Student: The target is a bacterial site-specific integrase, with this sequence: MKLDLCGKDYSKYVDIAKFSDKNPDKYDRKPYTKEQIDILWDLREDKYYQIILILIYTGLRIDELLSLEKENVHLNERYLDIVKSKTKSGIRKVPISDYIYPFIKNWYDSSECKFLLHTEEQKPFKYRNYYDSYFLPLMERLGFDQTPHCCRHTFISLLAEAKVSPTYTKIIAGHKGAMTMTEKVYTHIDMQYLIDAVNSVYYPKNIKNEKAIKM

The starting minibinder has 94 residues: MSEADRREDLELAFEAIGYMLKYASREEREELARVYRERGQDAAIEVLNEMAPELYRRMSPEDRAGYRALQPRMLPFLDRVILQKAAREARRRR

Co-folded model of the target and the binder:
Amino acid sequence: MKLDLCGKDYSKYVDIAKFSDKNPDKYDRKPYTKEQIDILWDLREDKYYQIILILIYTGLRIDELLSLEKENVHLNERYLDIVKSKTKSGIRKVPISDYIYPFIKNWYDSSECKFLLHTEEQKPFKYRNYYDSYFLPLMERLGFDQTPHCCRHTFISLLAEAKVSPTYTKIIAGHKGAMTMTEKVYTHIDMQYLIDAVNSVYYPKNIKNEKAIKM
Amino acid sequence: MSEADRREDLELAFEAIGYMLKYASREEREELARVYRERGQDAAIEVLNEMAPELYRRMSPEDRAGYRALQPRMLPFLDRVILQKAAREARRRR
């Protein structure tokens, strides 16, 4: 109500808000802030909370990640082969950053079924199981209001902030759109270029320092 | 976009096609030529793109390296195409 009474002034101020993550009338499309990302990284020792970091740094839709089979996880080549998607444009190869590789490897090594992610009974997660048991309770505990789809928005924002090429972003995220003749000819991007791109986005300083020491 | 930039982008595209055609069989090249004559350039490129993963796999290590080296040189062009499409779509929605 109050925003409607003063809406002209507020709508113009929204246009000038640099880095504005606030739209008081909007609901669930906002990316995680860097402060929120730092908190999520602090929780990384819990394997179920690692799933949120995997979503953030791969940009996968939650249904794509929950249905991902081990045969489509290429640990040596550092990519995920997304072969099942609600759209044809969602079929793609997604690079695995150096920083989330340990999470994916940990889940891979612990899985005794055909899926990467699994319950304690070695069964695939259904969305409702994962969301109700892990995602929503964590968001409520932390006072965060993002949804799983916000992880993908966060990824796209991180790529943009890192000035990653729109071409690489389109390939990694599986954005729809007709390709021109020239784009079609150049679709065979070396995976190392894509890995370098996802390594270049924001990570908390302590996480980057840990990686530099181990290298 | 300058005419010099457009010419360079076309030359890079032809170079990439050349790498692929070098590894196409006689039958594959004849199919591409037939599609080009019957359905035009865009159709021929679509058929070539379907062949491309296999043609790339056939490349010698030297040619594969040369083909991959085109990628950084083409990236500014590919980015401009994406941004131009986004601008056209934004205008169409008005």

Where does it sit?

Tutor: Mainly on the target's helices and loops from Ser165 to Tyr193. The structures and binding changes here all come from computer predictions, with nothing measured in a lab. Each design is compared with the parent sequence, meaning the best one so far.

Student: The binder first gets Arg6Glu, Ser25Thr and Ala52Leu. Ala52, in helix 3, grazes target His188, while the others make no lasting contact. Does this design hold on more tightly?

Tutor: Seemingly yes, by a large predicted margin, so it becomes the parent sequence. Leu52 still only grazes His188, but the binder shifts, and its Asp9 gains hydrogen bonds to target Thr180 and the Met181 backbone. Some contacts with target Lys184 and Tyr186 go. The new seating may explain the gain, though no single change can be credited.

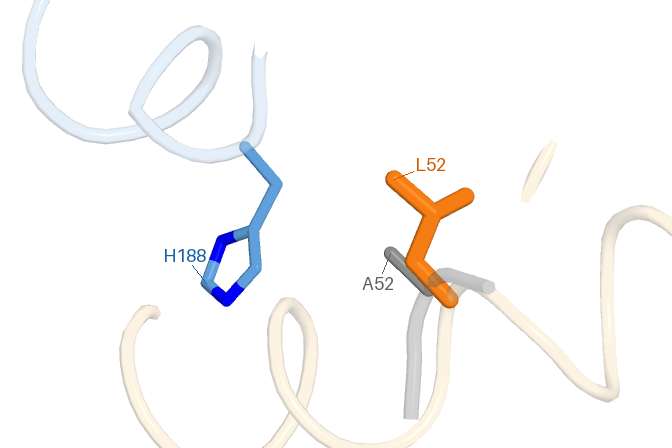
Ala52Leu beside target His188, with the old side chain gray, the new one orange and the target blue. In every panel, a dashed line is a polar contact in that particular model; the description keeps to bonds found in a majority of the models.

Student: Next come Ile17Tyr, Leu78Asp and Arg94Pro. Ile17 in helix 1 rests on target Val185, Leu78 in helix 4 meets target Thr167, Thr182 and Glu183, and the terminal Arg94 has no steady partner. Should I expect a boost?

Tutor: No, expect a steep decline, so the parent sequence stays. The binder can't be placed reliably, leaving its contacts unknown. Putting a negative charge in leucine's place near Glu183 could be costly, as could tyrosine's bulk.

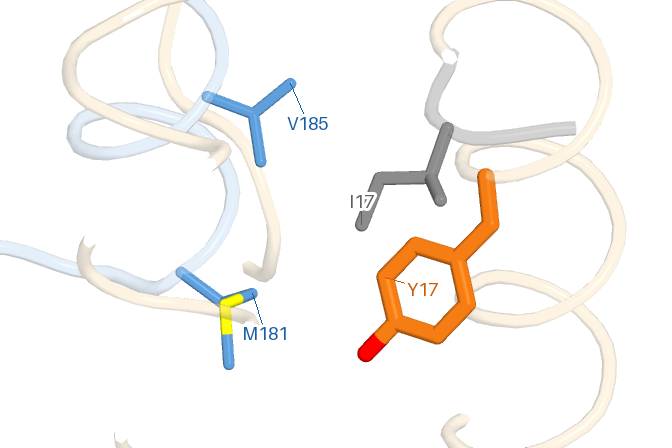
Ile17Tyr overlaid on the parent's pose, with target Met181 and Val185.

Student: Binder Asp9, in helix 1, hydrogen-bonds along target Thr180, Met181 and Thr182. If Asp9Ser were made, would it lose grip?

Tutor: Yes, its grip is predicted to loosen, and Asp9 stays. The binder moves, leaving Ser9 just brushing target Leu5. Serine is shorter and uncharged, and probably can't accept several hydrogen bonds as the carboxylate does.

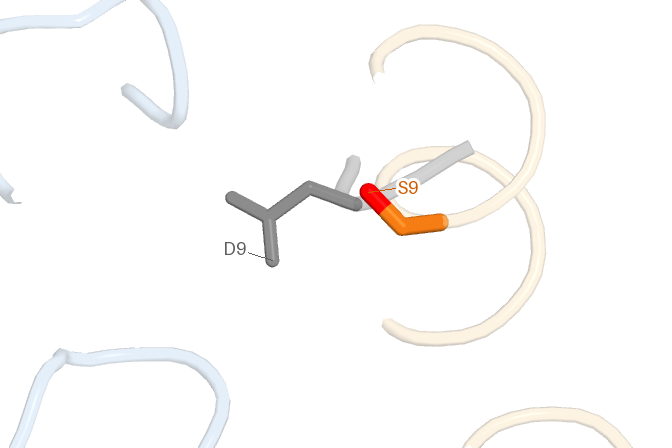
Asp9Ser, with no target residue near enough to draw.

Student: Consider Leu12Trp, Gln41Met and Ala87Val. Gln41, in helix 3, lies against target Met181, while Leu12 and Ala87 skim target Thr182 and Tyr13, respectively. My budget covers only designs that improve binding. Does this qualify?

Tutor: It doesn't; predicted binding falls sharply, and no dependable arrangement emerges. Tryptophan may crowd the interface, or glutamine's amide may be missed, but these effects can't be separated.

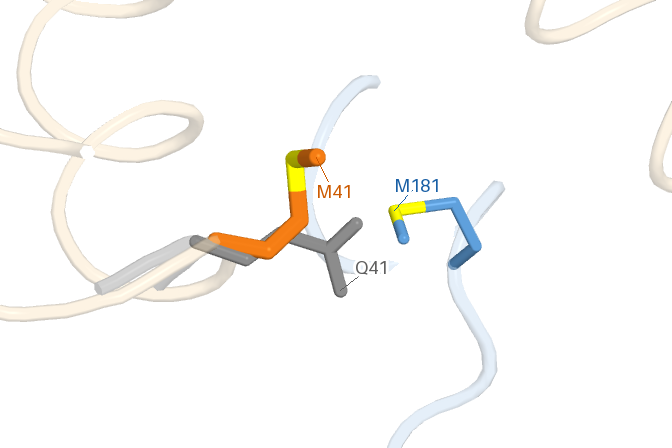
Gln41Met overlaid on the parent's pose, with target Met181.

Student: Binder Arg93, at the end of helix 4, forms a salt bridge with target Asp15. If the parent sequence acquired Arg93Ile, which way would binding move?

Tutor: Downward, the prediction says, so arginine stays. Ile93 finds no stable partner. Losing the charge pair is the likely cost, even though binder Leu78 gains contact with target Tyr186.

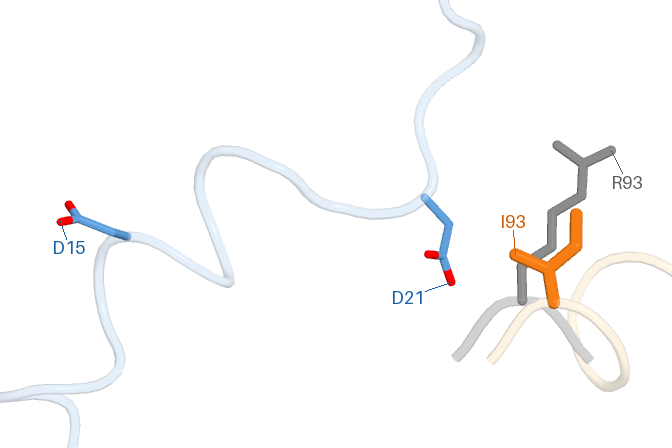
Arg93Ile with target Asp15 and Asp21.

Student: Now take Glu46Ile in helix 3 and Lys85Glu in helix 4. Neither old residue touches the target consistently in the parent sequence. Is that a gain, a loss or neutral?

Tutor: A predicted gain, and both changes carry forward. Neither new residue holds a contact either. Elsewhere, binder Val81 settles against target Thr180, while binder Asp9 loses its hydrogen bond to that residue. These contacts don't clearly explain the improvement.

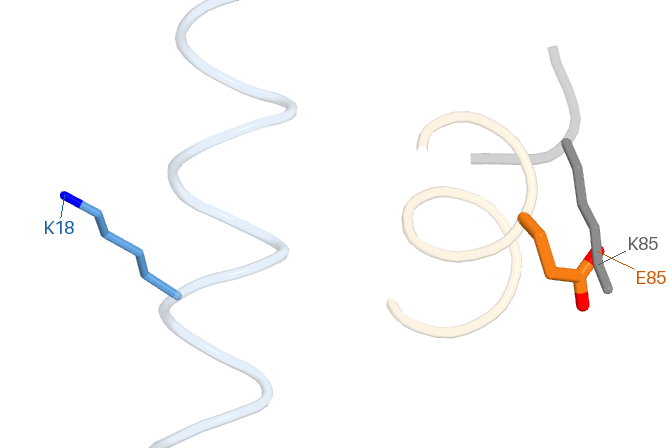
Lys85Glu with target Lys18.

Student: Binder Leu70, in helix 4, has no lasting contact with the target. Does the Leu70Val design hold on more tightly?

Tutor: Seemingly not; its modelled grip loosens greatly, and it has no trustworthy placement. Interface contacts offer no explanation. Valine is shorter and less suited to helices, so it might disturb the binder's own fold. Leu70 stays.

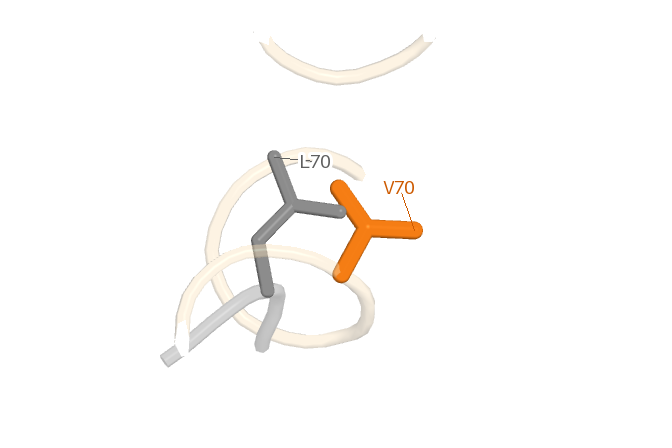
Leu70Val overlaid on the parent's pose, with no target residue close enough to show.

Student: What about Gln41His alone, where the binder's glutamine leans on target Met181? Should I expect that to boost binding?

Tutor: No, expect a large decline, with the binder's position unresolved. Histidine's rigid ring may fit poorly where glutamine lies. Methionine here was also part of a losing design, so glutamine's combination of shape and polarity may matter.

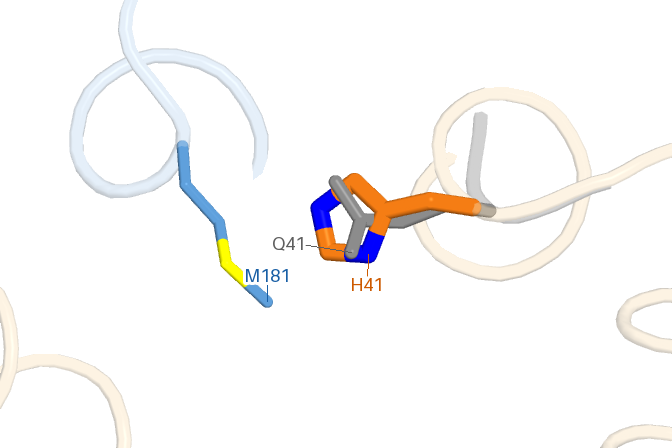
Gln41His overlaid on the parent's pose, with target Met181.

Student: Binder Ile45, in helix 3, touches target Met181 and Lys184, and binder Arg93 now has no steady partner. Would a design with Ile45Glu and Arg93Glu lose grip?

Tutor: Yes, its predicted grip is much looser. Glu45 only skims target Met181, Thr182 and Val185, and Glu93 stays unpaired. The binder shifts, and its Asp9 loses contacts with target Thr180 and Met181. A charge probably suits the methionine surface poorly, although Arg93Glu may contribute.

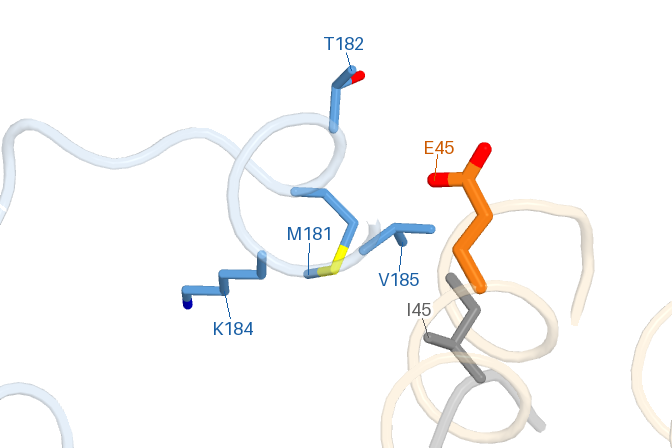
Ile45Glu with target Met181, Thr182, Lys184 and Val185.

Student: Binder Gln71, in helix 4, rests against target Tyr186. Does Gln71Met earn a place in my budget?

Tutor: It doesn't; computed binding drops a long way. Met71 meets target Val185 instead, the pose moves, and binder Val81 leaves target Thr180. Glutamine's polar tip may favor the position beside the tyrosine, whereas a greasy side chain settles elsewhere.

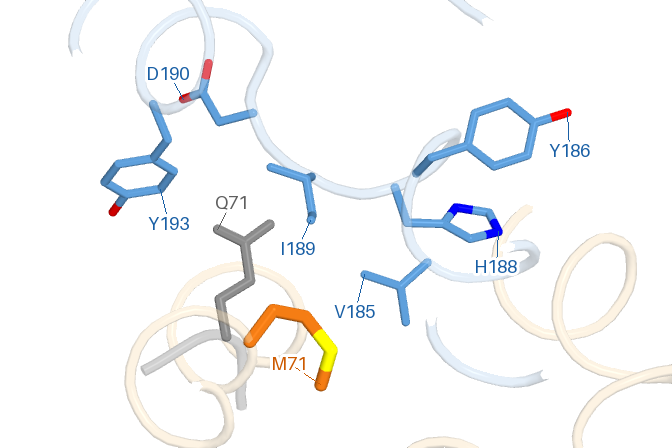
Gln71Met with target residues including Val185, Tyr186 and His188.

Student: Binder Asp79, also in helix 4, hydrogen-bonds to target Ser165 and Thr167 and lies against Pro166. Suppose the parent sequence acquires Asp79Val. Where does binding go?

Tutor: Far downward, by prediction, with no reliable bound structure. Aspartate can accept hydrogen bonds from both hydroxyls and from the Thr167 backbone. Valine's side chain can accept none, so the change probably removes an anchor.

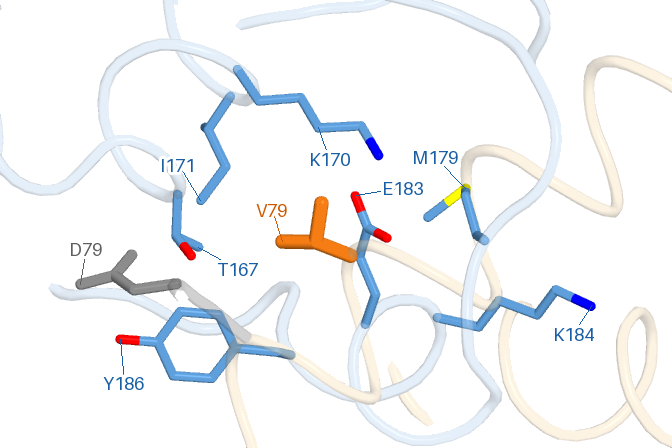
Asp79Val overlaid on the parent's pose, with target residues including Thr167, Lys170 and Glu183.

Student: Binder Pro76 sits within helix 4 and makes no sustained target contact. Would you label Pro76Ala a gain, a loss or neutral?

Tutor: A gain in predicted binding, and it joins the parent sequence. Ala76 has no steady partner either. Binder Leu10 now reaches target Met181, while binder Leu12, Leu75 and Val81 lose contact with target Thr182, Ser165 and Thr180, respectively. Proline interrupts a helix's backbone hydrogen bonds, so alanine plausibly helps by steadying helix 4.

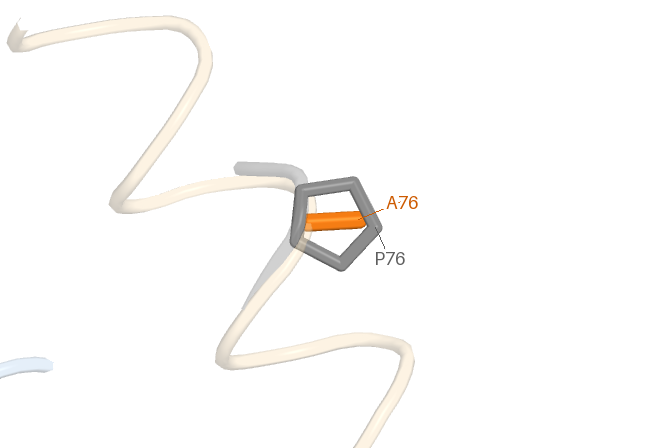
Pro76Ala, with no target residue within drawing range.

Student: Another design combines Gln71Asp, Leu78Val and Leu83Phe in helix 4. Gln71 meets target Tyr186, Leu78 nestles among target Thr167, Thr182, Glu183 and Tyr186, and Leu83 touches target Pro166. Is its hold tighter?

Tutor: Seemingly not; the predicted hold is far weaker, and the new contacts can't be read with confidence. Shorter side chains at 71 and 78 may leave gaps around Tyr186, or phenylalanine may crowd Pro166.

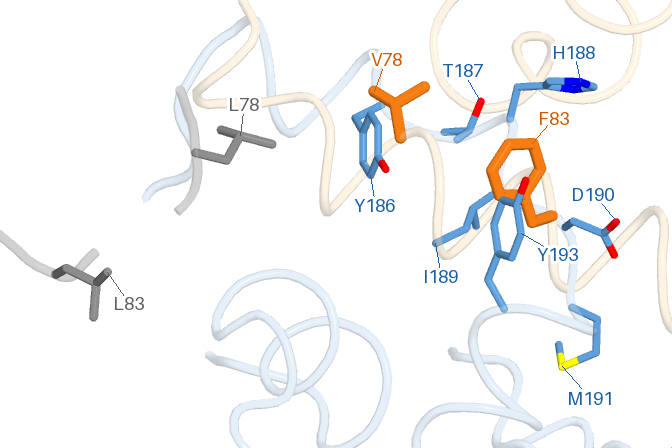
Leu78Val and Leu83Phe overlaid on the parent's pose, with target residues including Tyr186, His188 and Tyr193.

Student: Binder Phe14, in helix 1, contacts target Met181, and binder Leu75, in helix 4, contacts target Thr167, Tyr168 and Tyr186. Should I expect a boost from Phe14Tyr with Leu75Trp?

Tutor: No, expect a sharp decline. Tyr14 hardly reaches Met181. Trp75 hydrogen-bonds to target Ser165 and touches Tyr168, Tyr186 and Ile189, but gives up Thr167, and binder Asp79 no longer sits snugly against Ser165. The larger side chains may disrupt a close fit despite the new contacts.

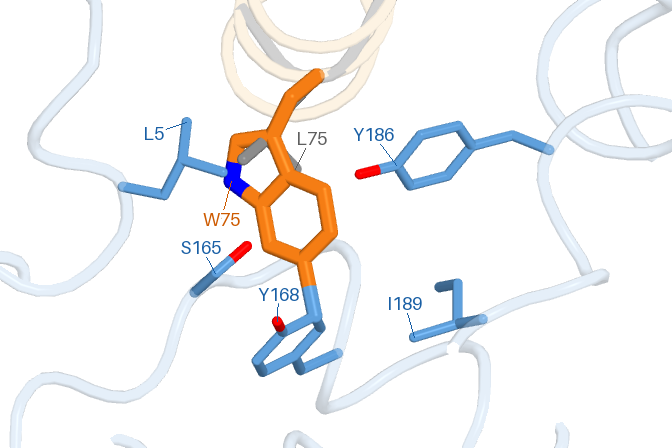
Leu75Trp with target residues including Ser165, Tyr168, Tyr186 and Ile189.

Student: Back to binder Asp79 and its hydrogen bonds with target Ser165 and Thr167. If Asp79His were made, would it lose grip?

Tutor: Yes, a severe loosening is predicted, with no convincing placement. Histidine can form hydrogen bonds, yet it fares badly, as valine does. That suggests this spot needs aspartate's compact shape, its negative charge, or both.

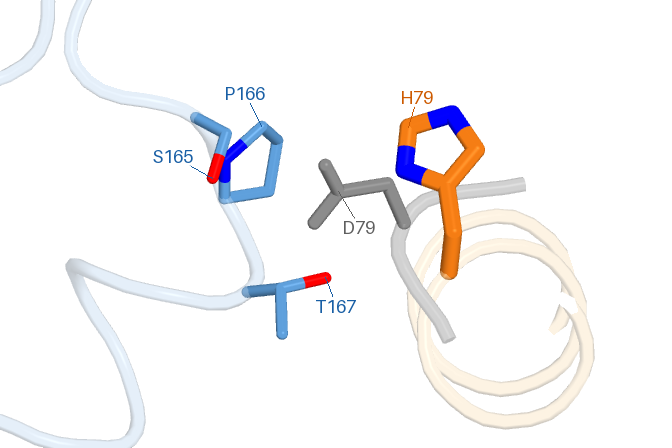
Asp79His with target Ser165, Pro166 and Thr167.

Student: Ala13Ile, Phe14Met and Gln41Phe replace residues in binder helices 1 and 3 that all touch target Met181. Does that design qualify for my budget?

Tutor: It doesn't; modelled binding is much lower. None of the new residues keeps a target contact, and as the binder shifts, its Met1 and Asp9 lose contact with target Thr180. Extra bulk at 13 and 41 may spoil the pocket for Met181, though no change is isolated.

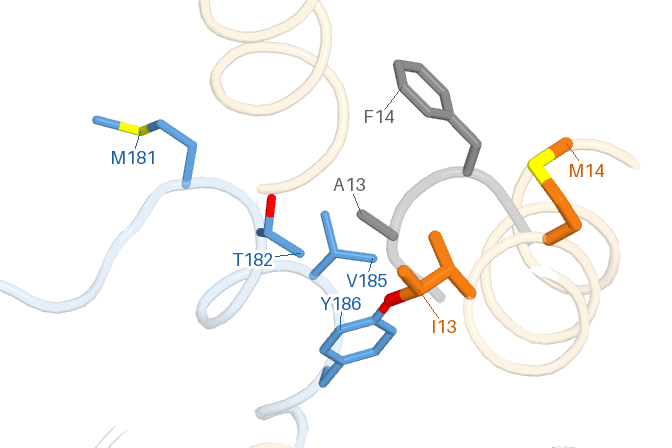
Ala13Ile and Phe14Met with target Met181, Thr182, Val185 and Tyr186.

Student: Imagine the parent sequence with Ala13Ser, Gln71Gly and Leu78Glu. Ala13 touches target Met181, Gln71 touches target Tyr186, and Leu78 touches target Thr167, Thr182, Glu183 and Tyr186. Which direction would binding move?

Tutor: Steeply downward in the prediction. Ser13 keeps its contact, but Gly71 scarcely reaches Tyr186. Glu78 hydrogen-bonds to target Thr180 and the Glu183 backbone, yet lies near Glu183's own negative charge. The pose shifts, pulling binder Leu10 and Phe14 off Met181. Repulsion and lost nonpolar contact could both contribute.

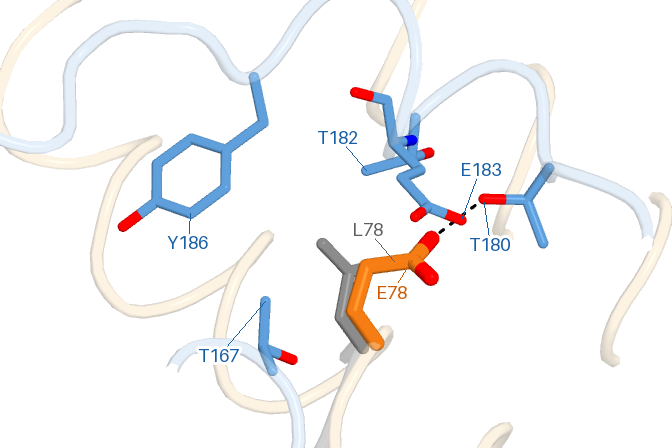
Leu78Glu with target Thr167, Thr180, Thr182, Glu183 and Tyr186.

Student: Which design comes out best overall?

Tutor: The one carrying Arg6Glu, Ser25Thr, Glu46Ile, Ala52Leu, Pro76Ala and Lys85Glu. Its interface is confidently modelled, and its predicted binding is far better than at the start. Its sequence is: MSEADEREDLELAFEAIGYMLKYATREEREELARVYRERGQDAAIIVLNEMLPELYRRMSPEDRAGYRALQPRMLAFLDRVILQEAAREARRRR

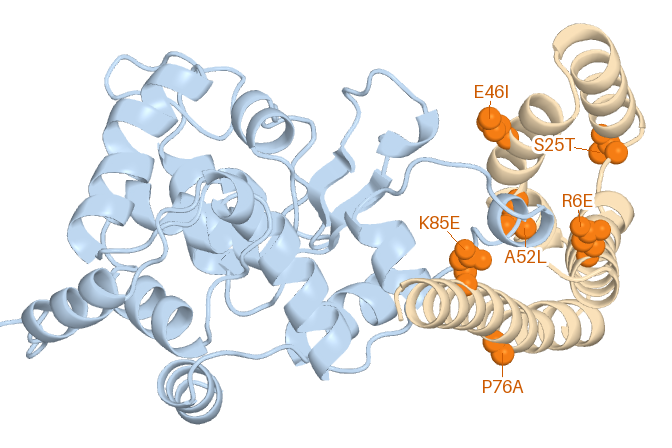
The final complex, with the target pale blue, the binder pale orange and side chains that differ from the start as orange spheres.

Student: So what does this target want from a binder?

Tutor: The predictions favor two aspartate anchors: binder Asp9 against target Thr180 through Thr182, and binder Asp79 against target Ser165 through Thr167.

Between them, they favor a close, largely nonpolar fit. Binder Leu10, a small Ala13, Phe14 and Gln41 surround target Met181. Binder Ile17 meets target Val185, while binder Ile45 and a salt-bridging Asp42 hold target Lys184. Binder Gln71, Met74, Leu75 and Leu78 gather around target Tyr186, with both leucines also covering target Thr167.

They disfavor replacing either aspartate or either glutamine. Judging from combined changes, they also disfavor acids at binder positions 45 and 78, and added bulk around target Met181 or at binder position 75. The predicted gains come from positions with little direct contact, such as an alanine replacing a proline within a helix, though Leu70Val shows that such positions can be sensitive too. Overall, they favor keeping the contact residues and tuning the scaffold that presents them.